User: What surface does this antibody Fv cover on its target, a cold-shock protein from Rhodobacterales?

Target: MRAGQEVKPHPAILHGEIVELEPELGYGFLRADDGQEVYFQKDGLVTGAWADLAVGARLRFREQDGEKGPFAVDVAPAAA

Starting design: VH: DVQLVESGGGLVQPGGSRKLSCAASGFTFSTYDMHWVRQAPEKGLEWVAYIRHNGSIKYYADTVKGRFTISRDNPKNTLFLQMTSLRSEDTAMYYCARAVWGRGRIGKALDVWGAGTTVTVSS VL: DIQLTQSPASLAVSLGQRVTISCRASESVFAFGRNALQWYQQKPGQPPKLLIYAASNLASGVPARFSGSGSGTDFSLNIHPVEEDDIAMYFCQQGAFKRSTFGGGTKLEIK

In silico complex, binder last:
């Protein structure tokens, strides 16, 4: 049955580096290793503490298709 | 130099099909999101389609959804627009355009455009 | 889809004057921490050229006499002083949503 839902491929696990952070506003941007800048927000962080994030930190994430275009979800600090 | 060159336009009958190509050079094509935008004679700009840099996400204007397919061949630095079930209202100059890349420029700004290729749908 | 309404549809001004072109969105174009509203110039027989991105940022190589302002739903392109090279169509564009849209365009002529 396919009514109302489509099966999607598994999103790839991606990596990048924080290039902009707005700690008080709860969002930032990362540069993915493929060169694209990707939006992320505090609610997307699934491990680690928001307060510990800083520009230059490595993150892993998945890309999700949203109403306003792609953004990062399942965001976590990358083990070095 | 950064360049986009469209091709594949021409005269086509209503109900027909046509595949447009856009050849990219002078930049790392595989890291950029890409768009098609069209302009009917003496009219404004109409956004047509979008494709994510890796091909994983595609969006279409309602006016073309179900009839047009955007695709890309990253190894060949080429963007495509497959058009089917063409109508007279699809007559336009078709541009390919590159979305801005880099920090702080989110929002699908189109910083490089080709010169366009004309599709004319006429009986 | 977001409707963008540009005004005026056309205008003619003297060299050296200030031009203000308005773009009004049917809903906010704020996305991912930015106002995703762009301005393009299109001269006869040429493709569009990006002038302003994210409401107020000047694109590379664009003269400083162009500027953009606004937020949310109301945006303006300002040209001062107007030069002969500015004879063109001007379009706003939103990229805040999956489906981008353009305004209807504004034709600028010099008296």
């Amino acid at each position: 049955m396919r009514a109302g839902q489509e099966v999607k491929p598994h999103p790839a696990i991606l990596h990048g580096e924080i290039v902009e952070l707005e700690p008080e506003l709860g969002y930032g941007f990362l540069r993915a290793d493929d060169g694209q800048e990707v939006y992320f927000q505090k609610d997307g962080l699934v491990t680690g503490a928001w307060a510990d994030l800083a520009v230059g930190a490595r993150l892993r994430f998945r890309e999700q298709d949203g109403e306003k275009g792609p953004f990062a979800v399942d965001v976590a600090p990358a083990a070095a | 130099d950064v360049q986009l060159v469209e091709s594949g336009g021409g005269l086509v009958q209503p109900g027909g099909s046509r595949k447009l190509s856009c050849a990219a050079s002078g930049f790392t094509f595989s890291t950029y999101d890409m768009h098609w935008v069209r302009q009917a004679p003496e009219k404004g700009l109409e956004w047509v389609a979008y494709i994510r840099h890796n091909g994983s996400i595609k969006y279409y204007a309602d006016t073309v959804k179900g009839r047009f397919t955007i695709s890309r061949d990253n190894p060949k630095n080429t963007l495509f627009l497959q058009m089917t079930s063409l109508r007279s209202e699809d007559t336009a100059m078709y541009y390919c355009a590159r979305a801005v890349w880099g920090r702080g420029r989110i929002g699908k700004a189109l910083d490089v455009w080709g010169a366009g290729t004309t599709v004319t749908v006429s009986s | 889809d977001i409707q963008l309404t540009q005004s005026p549809a056309s205008l003619a001004v003297s060299l050296g004057q200030r031009v203000t072109i308005s773009c009004r969105a049917s809903e906010s174009v704020f996305a991912f921490g930015r106002n995703a509203l762009q301005w393009y110039q299109q001269k006869p027989g040429q493709p569009p050229k990006l002038l302003i991105y994210a409401a107020s940022n000047l694109a590379s190589g664009v003269p400083a006499r162009f500027s953009g302002s606004g937020s949310g739903t109301d945006f303006s392109l300002n040209i001062h002083p107007v030069e002969e090279d500015d004879i063109a169509m001007y379009f706003c564009q939103q990229g805040a949503f999956k489906r981008s849209t353009f305004g209807g365009g504004t034709k600028l002529e010099i008296k």

Expert: It covers several strands and their adjoining loops, a surface where acidic side chains lie among exposed aromatic rings. The structures and every change in binding described here come from computation, not measurement. Numbering runs sequentially along each chain, and binder residues are marked VH or VL.

User: What does VH R52L do in CDR-H2?

Expert: It is predicted to be damaging, so the starting design remains the running best. The arginine forms a salt bridge with target E63 and rests against target P70, whereas the shorter, uncharged leucine hardly reaches either. VH H53 also loses its packing with target D34, and VL F97 with target E67. Both length and positive charge probably matter here.

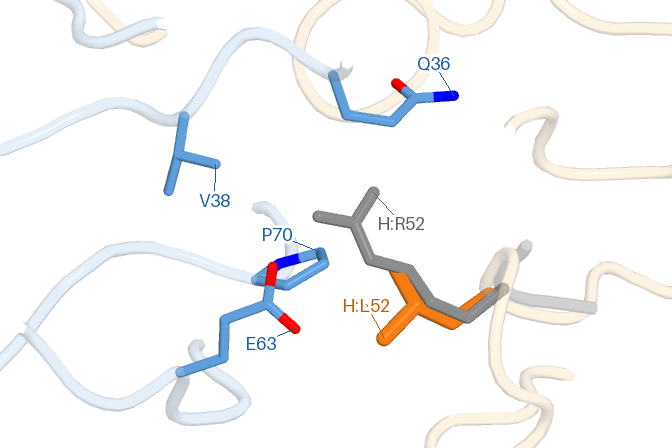
VH R52L beside target Q36, V38, E63 and P70, with the old side chain gray, the new one orange and target residues blue. The close-ups each come from a single predicted structure, whose polar contacts are dashed; the discussion ignores those that don't recur across predictions.

User: And VL K98R, in CDR-L3?

Expert: The prediction is that it is tolerated, with no gain, and the lysine stays. Both residues form a salt bridge with target D65 and a backbone-to-backbone hydrogen bond with target E67. Arginine adds a hydrogen bond to the backbone of target G66 but gives up packing against E67, which may be an even trade.

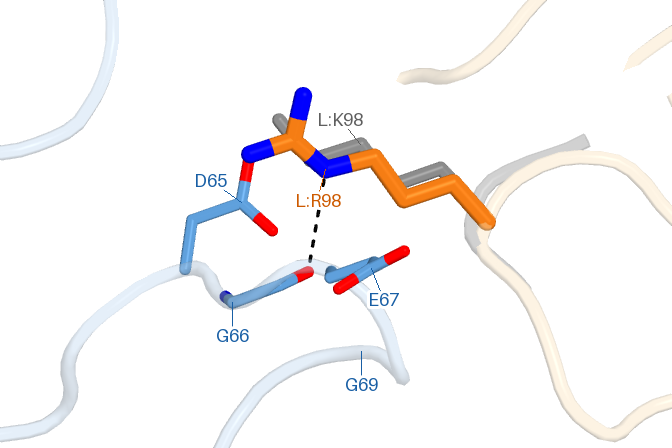
VL K98R with target D65, G66, E67 and G69.

User: How does VH Y32D fare in CDR-H1?

Expert: It is predicted to be neutral and is not carried forward. Tyrosine and aspartate alike only graze target Q36. Elsewhere, VH R105 gains salt bridges with target E20 and E37, so new charge pairs in a model need not mean a better design.

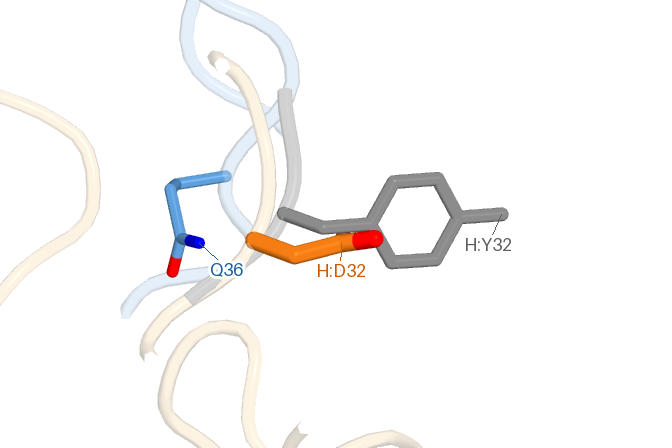
VH Y32D near target Q36.

User: What about VL A31P, in CDR-L1?

Expert: This substitution is predicted to be damaging. Proline lies against target K68 as alanine does, but neighbouring VL F30 loses its backbone hydrogen bond to that lysine, and VL F32 comes away from target F71. Proline restricts the backbone, which may keep the loop from placing these neighbours well.

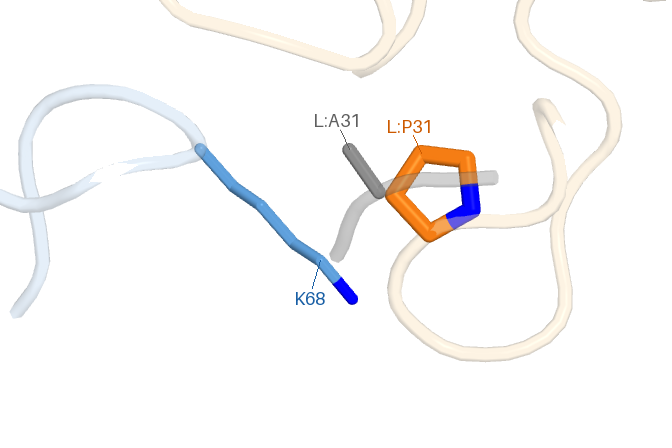
VL A31P next to target K68.

User: What happens with VH R103W in CDR-H3?

Expert: Tryptophan is predicted to be tolerated, though it does not displace the running best. The arginine contacts target E37 and hydrogen bonds to it through its own backbone, while tryptophan finds no lasting partner. VL F32 also loses target F71. New packing of VH W101 against target R31 and VH R105 against target E37 may compensate.

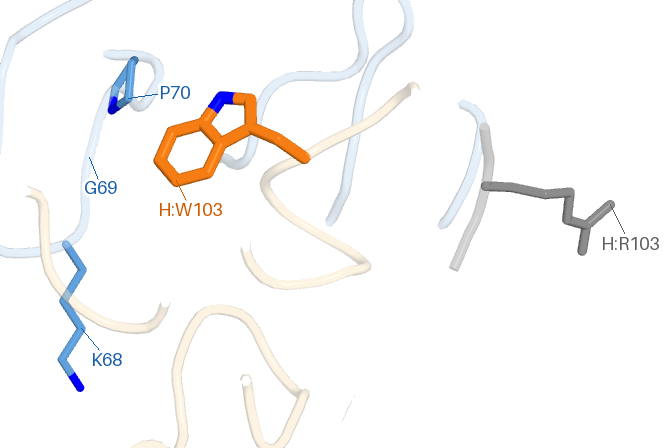
VH R103W with target K68, G69 and P70, the old binder overlaid on the new pose.

User: And VH T31N, in CDR-H1?

Expert: A damaging effect is predicted. Either residue makes a backbone hydrogen bond to target Q36, so the contacts do not explain the difference.

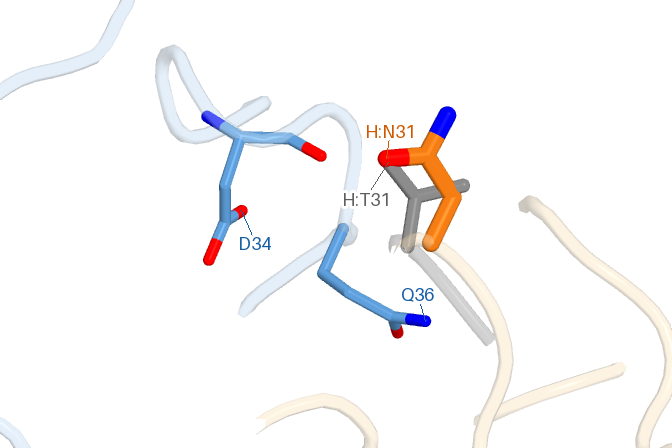
VH T31N beside target D34 and Q36.

User: What does VH G104S do in CDR-H3?

Expert: It is predicted to be damaging too. Glycine just brushes target E37, and serine adds only a glancing contact with target P70. Glycine can adopt backbone angles that other residues find costly, and the loop may rely on that freedom.

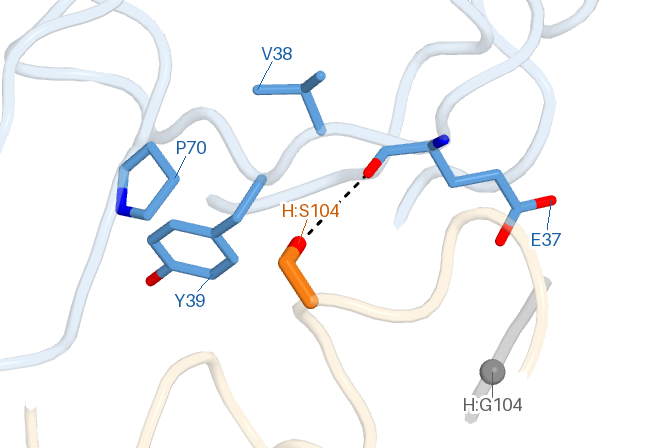
VH G104S with target E37, V38, Y39 and P70, the old binder overlaid on the new pose.

User: How about VL F32Y in CDR-L1?

Expert: The added hydroxyl is predicted to be tolerated without benefit, so phenylalanine stays. Its ring sits against target Y39, K68, G69 and F71. Tyrosine exchanges target F71 for F29 and hydrogen bonds to the backbone of G69, while VH R105 gains a salt bridge with target E37. Either ring seems to suit this partly aromatic patch.

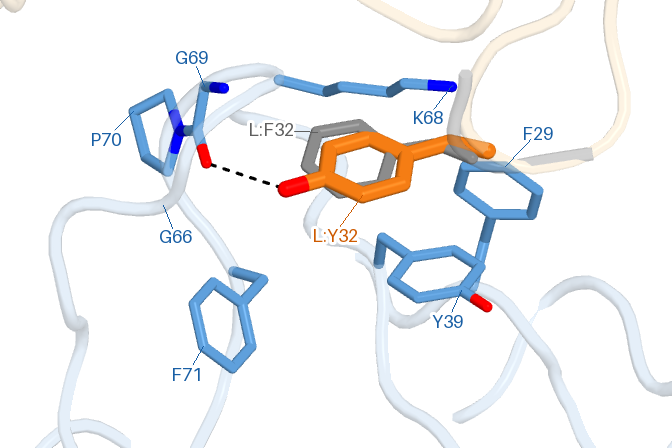
VL F32Y among target F29, Y39, K68, G69 and F71.

User: And its neighbour, VL G33A?

Expert: This substitution is predicted to be advantageous, and the design becomes the running best. Glycine scarcely reaches target Y27, whereas alanine packs against it. A methyl group on an aromatic ring covers nonpolar surface with little added bulk, which plausibly explains the gain. Alanine may also steady the loop.

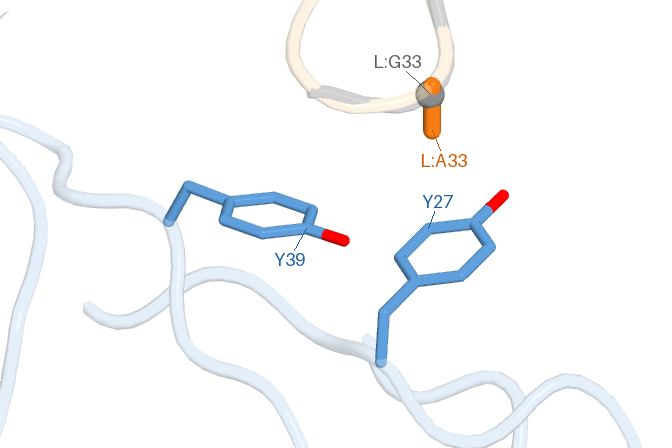
VL G33A beside target Y27 and Y39.

User: With VL A33 in place, what does VH G104N do?

Expert: It is predicted to be damaging relative to the new running best. Neither residue holds a contact with the target, and the design is worse even though VH R103 gains a salt bridge with target E37 and packing against target F29 and E37. Since serine also does harm here, a need for glycine in the loop is a reasonable inference.

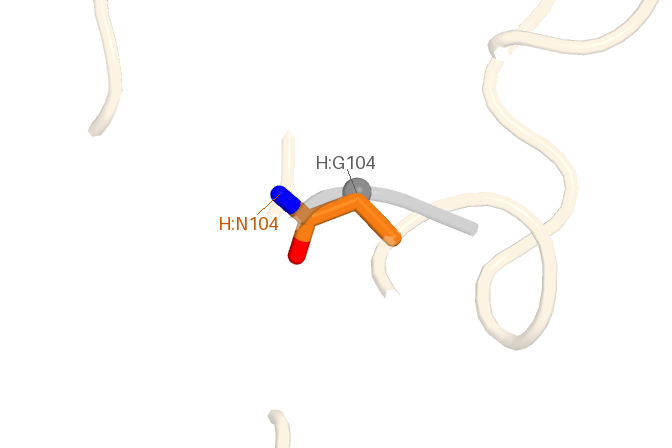
VH G104N, with no target residue near enough to be drawn.

User: What about VH D33Y in CDR-H1?

Expert: Tyrosine there is predicted to be damaging. Like the aspartate, it only skims target Q36, but CDR-H2 loses packing: VH H53 against target D34, VH I57 against target P70 and VH Y59 against target D65. The large ring may be nudging that adjacent loop out of place.

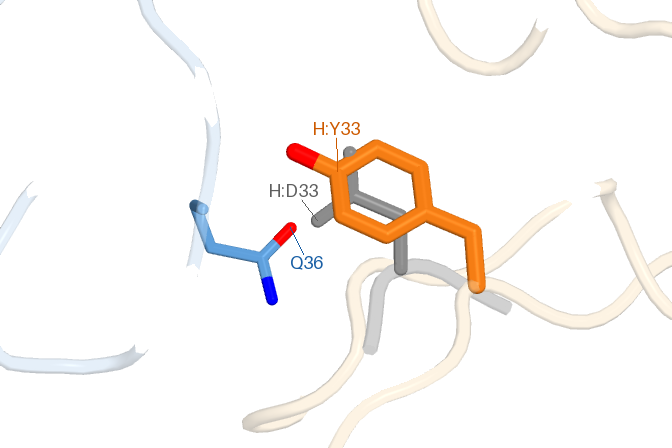
VH D33Y near target Q36.

User: How does VL A96W fare in CDR-L3?

Expert: It is predicted to be severely damaging. Alanine hardly meets target K68, and tryptophan does press against it, but the binder shifts on the target. VL F30 loses its backbone hydrogen bond to K68, and VH I57 and VH Y59 lose their packing with target P70 and D65. New contacts from VH R105 to target Q36 and the backbone of E37 do not make up for this. There is probably too little room for so large a ring.

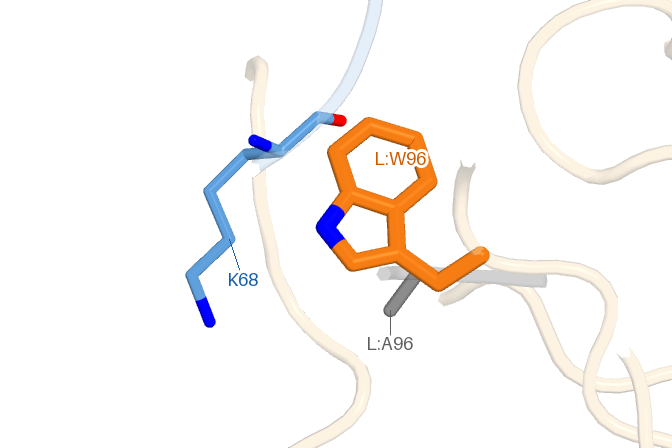
VL A96W next to target K68.

User: And VL A96Q at the same position?

Expert: Glutamine is also predicted to be damaging, though less so. It too reaches target K68 and the binder shifts, with VH R52 and VH I57 parting from target P70 and VH Y59 losing its packing against target D65. A polar and an aromatic side chain cause similar trouble, which points to size as the likely cause.

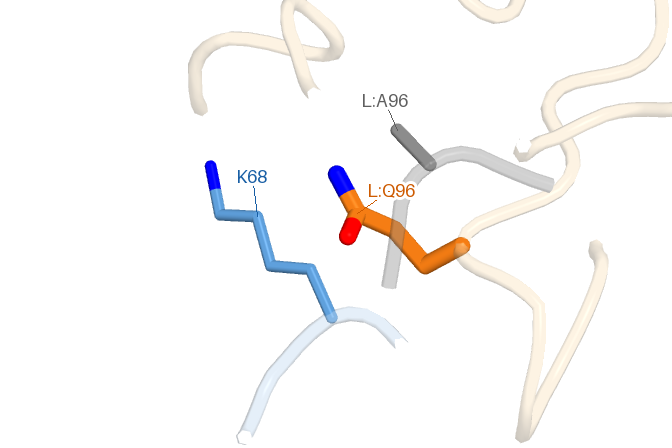
VL A96Q next to target K68.

User: What does VL A31W do in CDR-L1?

Expert: The predicted effect is damaging. Tryptophan keeps alanine's contact with target K68 and adds a hydrogen bond to its backbone, and VH Y59 gains target G69. However, VL F32 loses its packing with target K68 and G69. As with proline, the cost may lie in disturbing the aromatic residue next door.

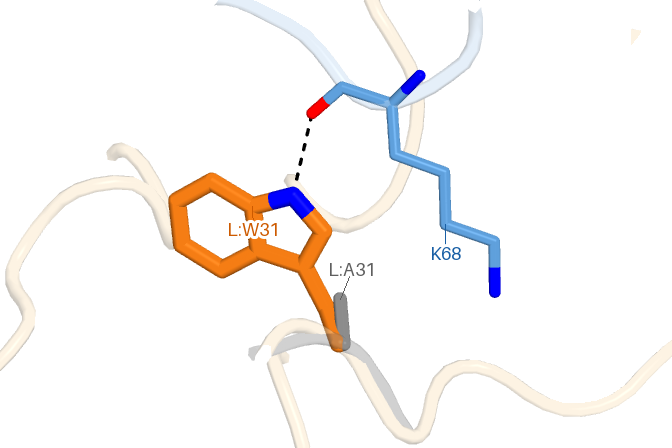
VL A31W beside target K68.

User: What happens when VL K98R is made in the design carrying VL A33?

Expert: Here it is predicted to be damaging. Arginine keeps the salt bridge with target D65 and the packing against E67, and adds a backbone hydrogen bond with E67 and contact with target G69. VH K108 also gains a hydrogen bond to the backbone of target K68. But VH Y59 loses its hydrogen bond to target D65, while VH H53 and VH I57 lose packing with target D34 and P70. These CDR-H2 losses do not appear when the same substitution is made in the starting design, which may be why it is tolerated there.

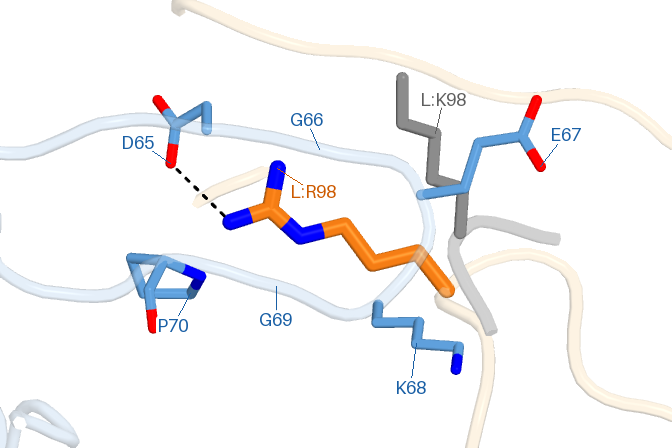
VL K98R along target D65, G66, E67, K68, G69 and P70.

User: And VH R105G, in CDR-H3?

Expert: Removing that side chain is predicted to be advantageous, and this design becomes the running best. Arginine only grazes target E37 and glycine has no stable contact, so the contacts do not account for the gain. Glycine might let the loop settle more comfortably, or relieve repulsion in a CDR-H3 rich in positive charge.

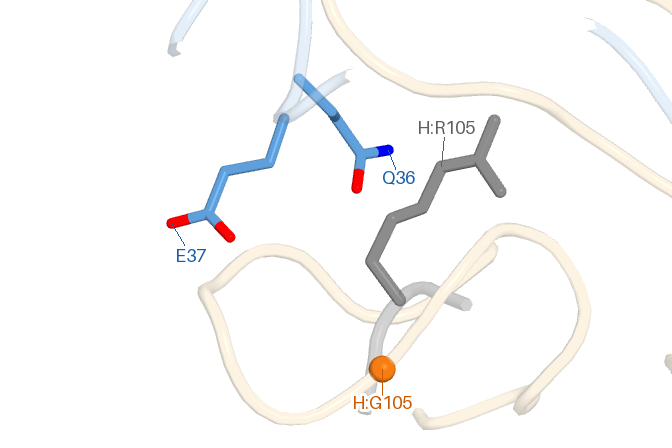
VH R105G near target Q36 and E37.

User: Which design is best overall?

Expert: It is the one carrying VL G33A and VH R105G. It is predicted to bind far better than the starting design, with moderate confidence in the modelled interface.

Final design: VH: DVQLVESGGGLVQPGGSRKLSCAASGFTFSTYDMHWVRQAPEKGLEWVAYIRHNGSIKYYADTVKGRFTISRDNPKNTLFLQMTSLRSEDTAMYYCARAVWGRGGIGKALDVWGAGTTVTVSS VL: DIQLTQSPASLAVSLGQRVTISCRASESVFAFARNALQWYQQKPGQPPKLLIYAASNLASGVPARFSGSGSGTDFSLNIHPVEEDDIAMYFCQQGAFKRSTFGGGTKLEIK

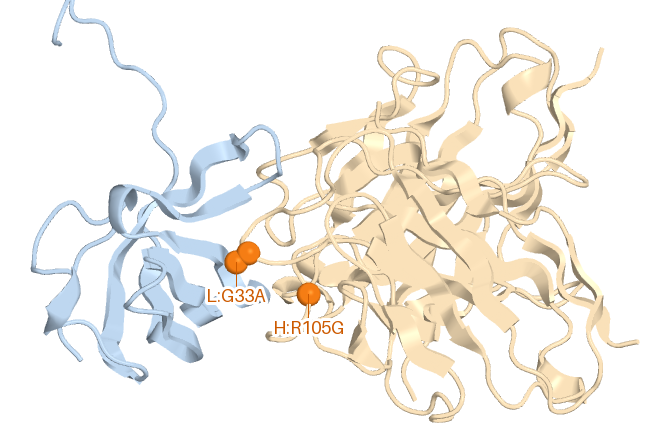
The whole final complex, with the target pale blue, the binder pale orange and the side chains that differ from the start as orange spheres.

User: So what does this target want from a binder?

Expert: The predictions favor positive side chains placed where they reach an acidic partner: VH R52 at target E63, VL K98 at target D65 and VL R34 at target E20. Leucine is a poor replacement for VH R52, and lysine is safer than arginine at VL 98. Positive charge is not favored everywhere, since glycine does better than the loosely engaged VH R105.

They also favor nonpolar contact with the target's rings, with phenylalanine or tyrosine at VL 32 against target Y39 and alanine at VL 33 against target Y27. In the final model, VH H53, VH I57 and VH Y59 cover target D34, D65 and P70, while VH W101 meets target R31 and Q36 and VH I106 meets target F29. VL F97 and the backbone of VL F30 hold target K68. These residues, like VL R34, are never varied, so their importance is inferred from contacts alone.

Finally, the predictions favor keeping alanine at VL 31 and VL 96, glycine at VH 104, threonine at VH 31 and aspartate at VH 33. The main thing they advise against is extra bulk near target K68, where a local contact can come at the expense of the packing that CDR-L1 and CDR-H2 already make.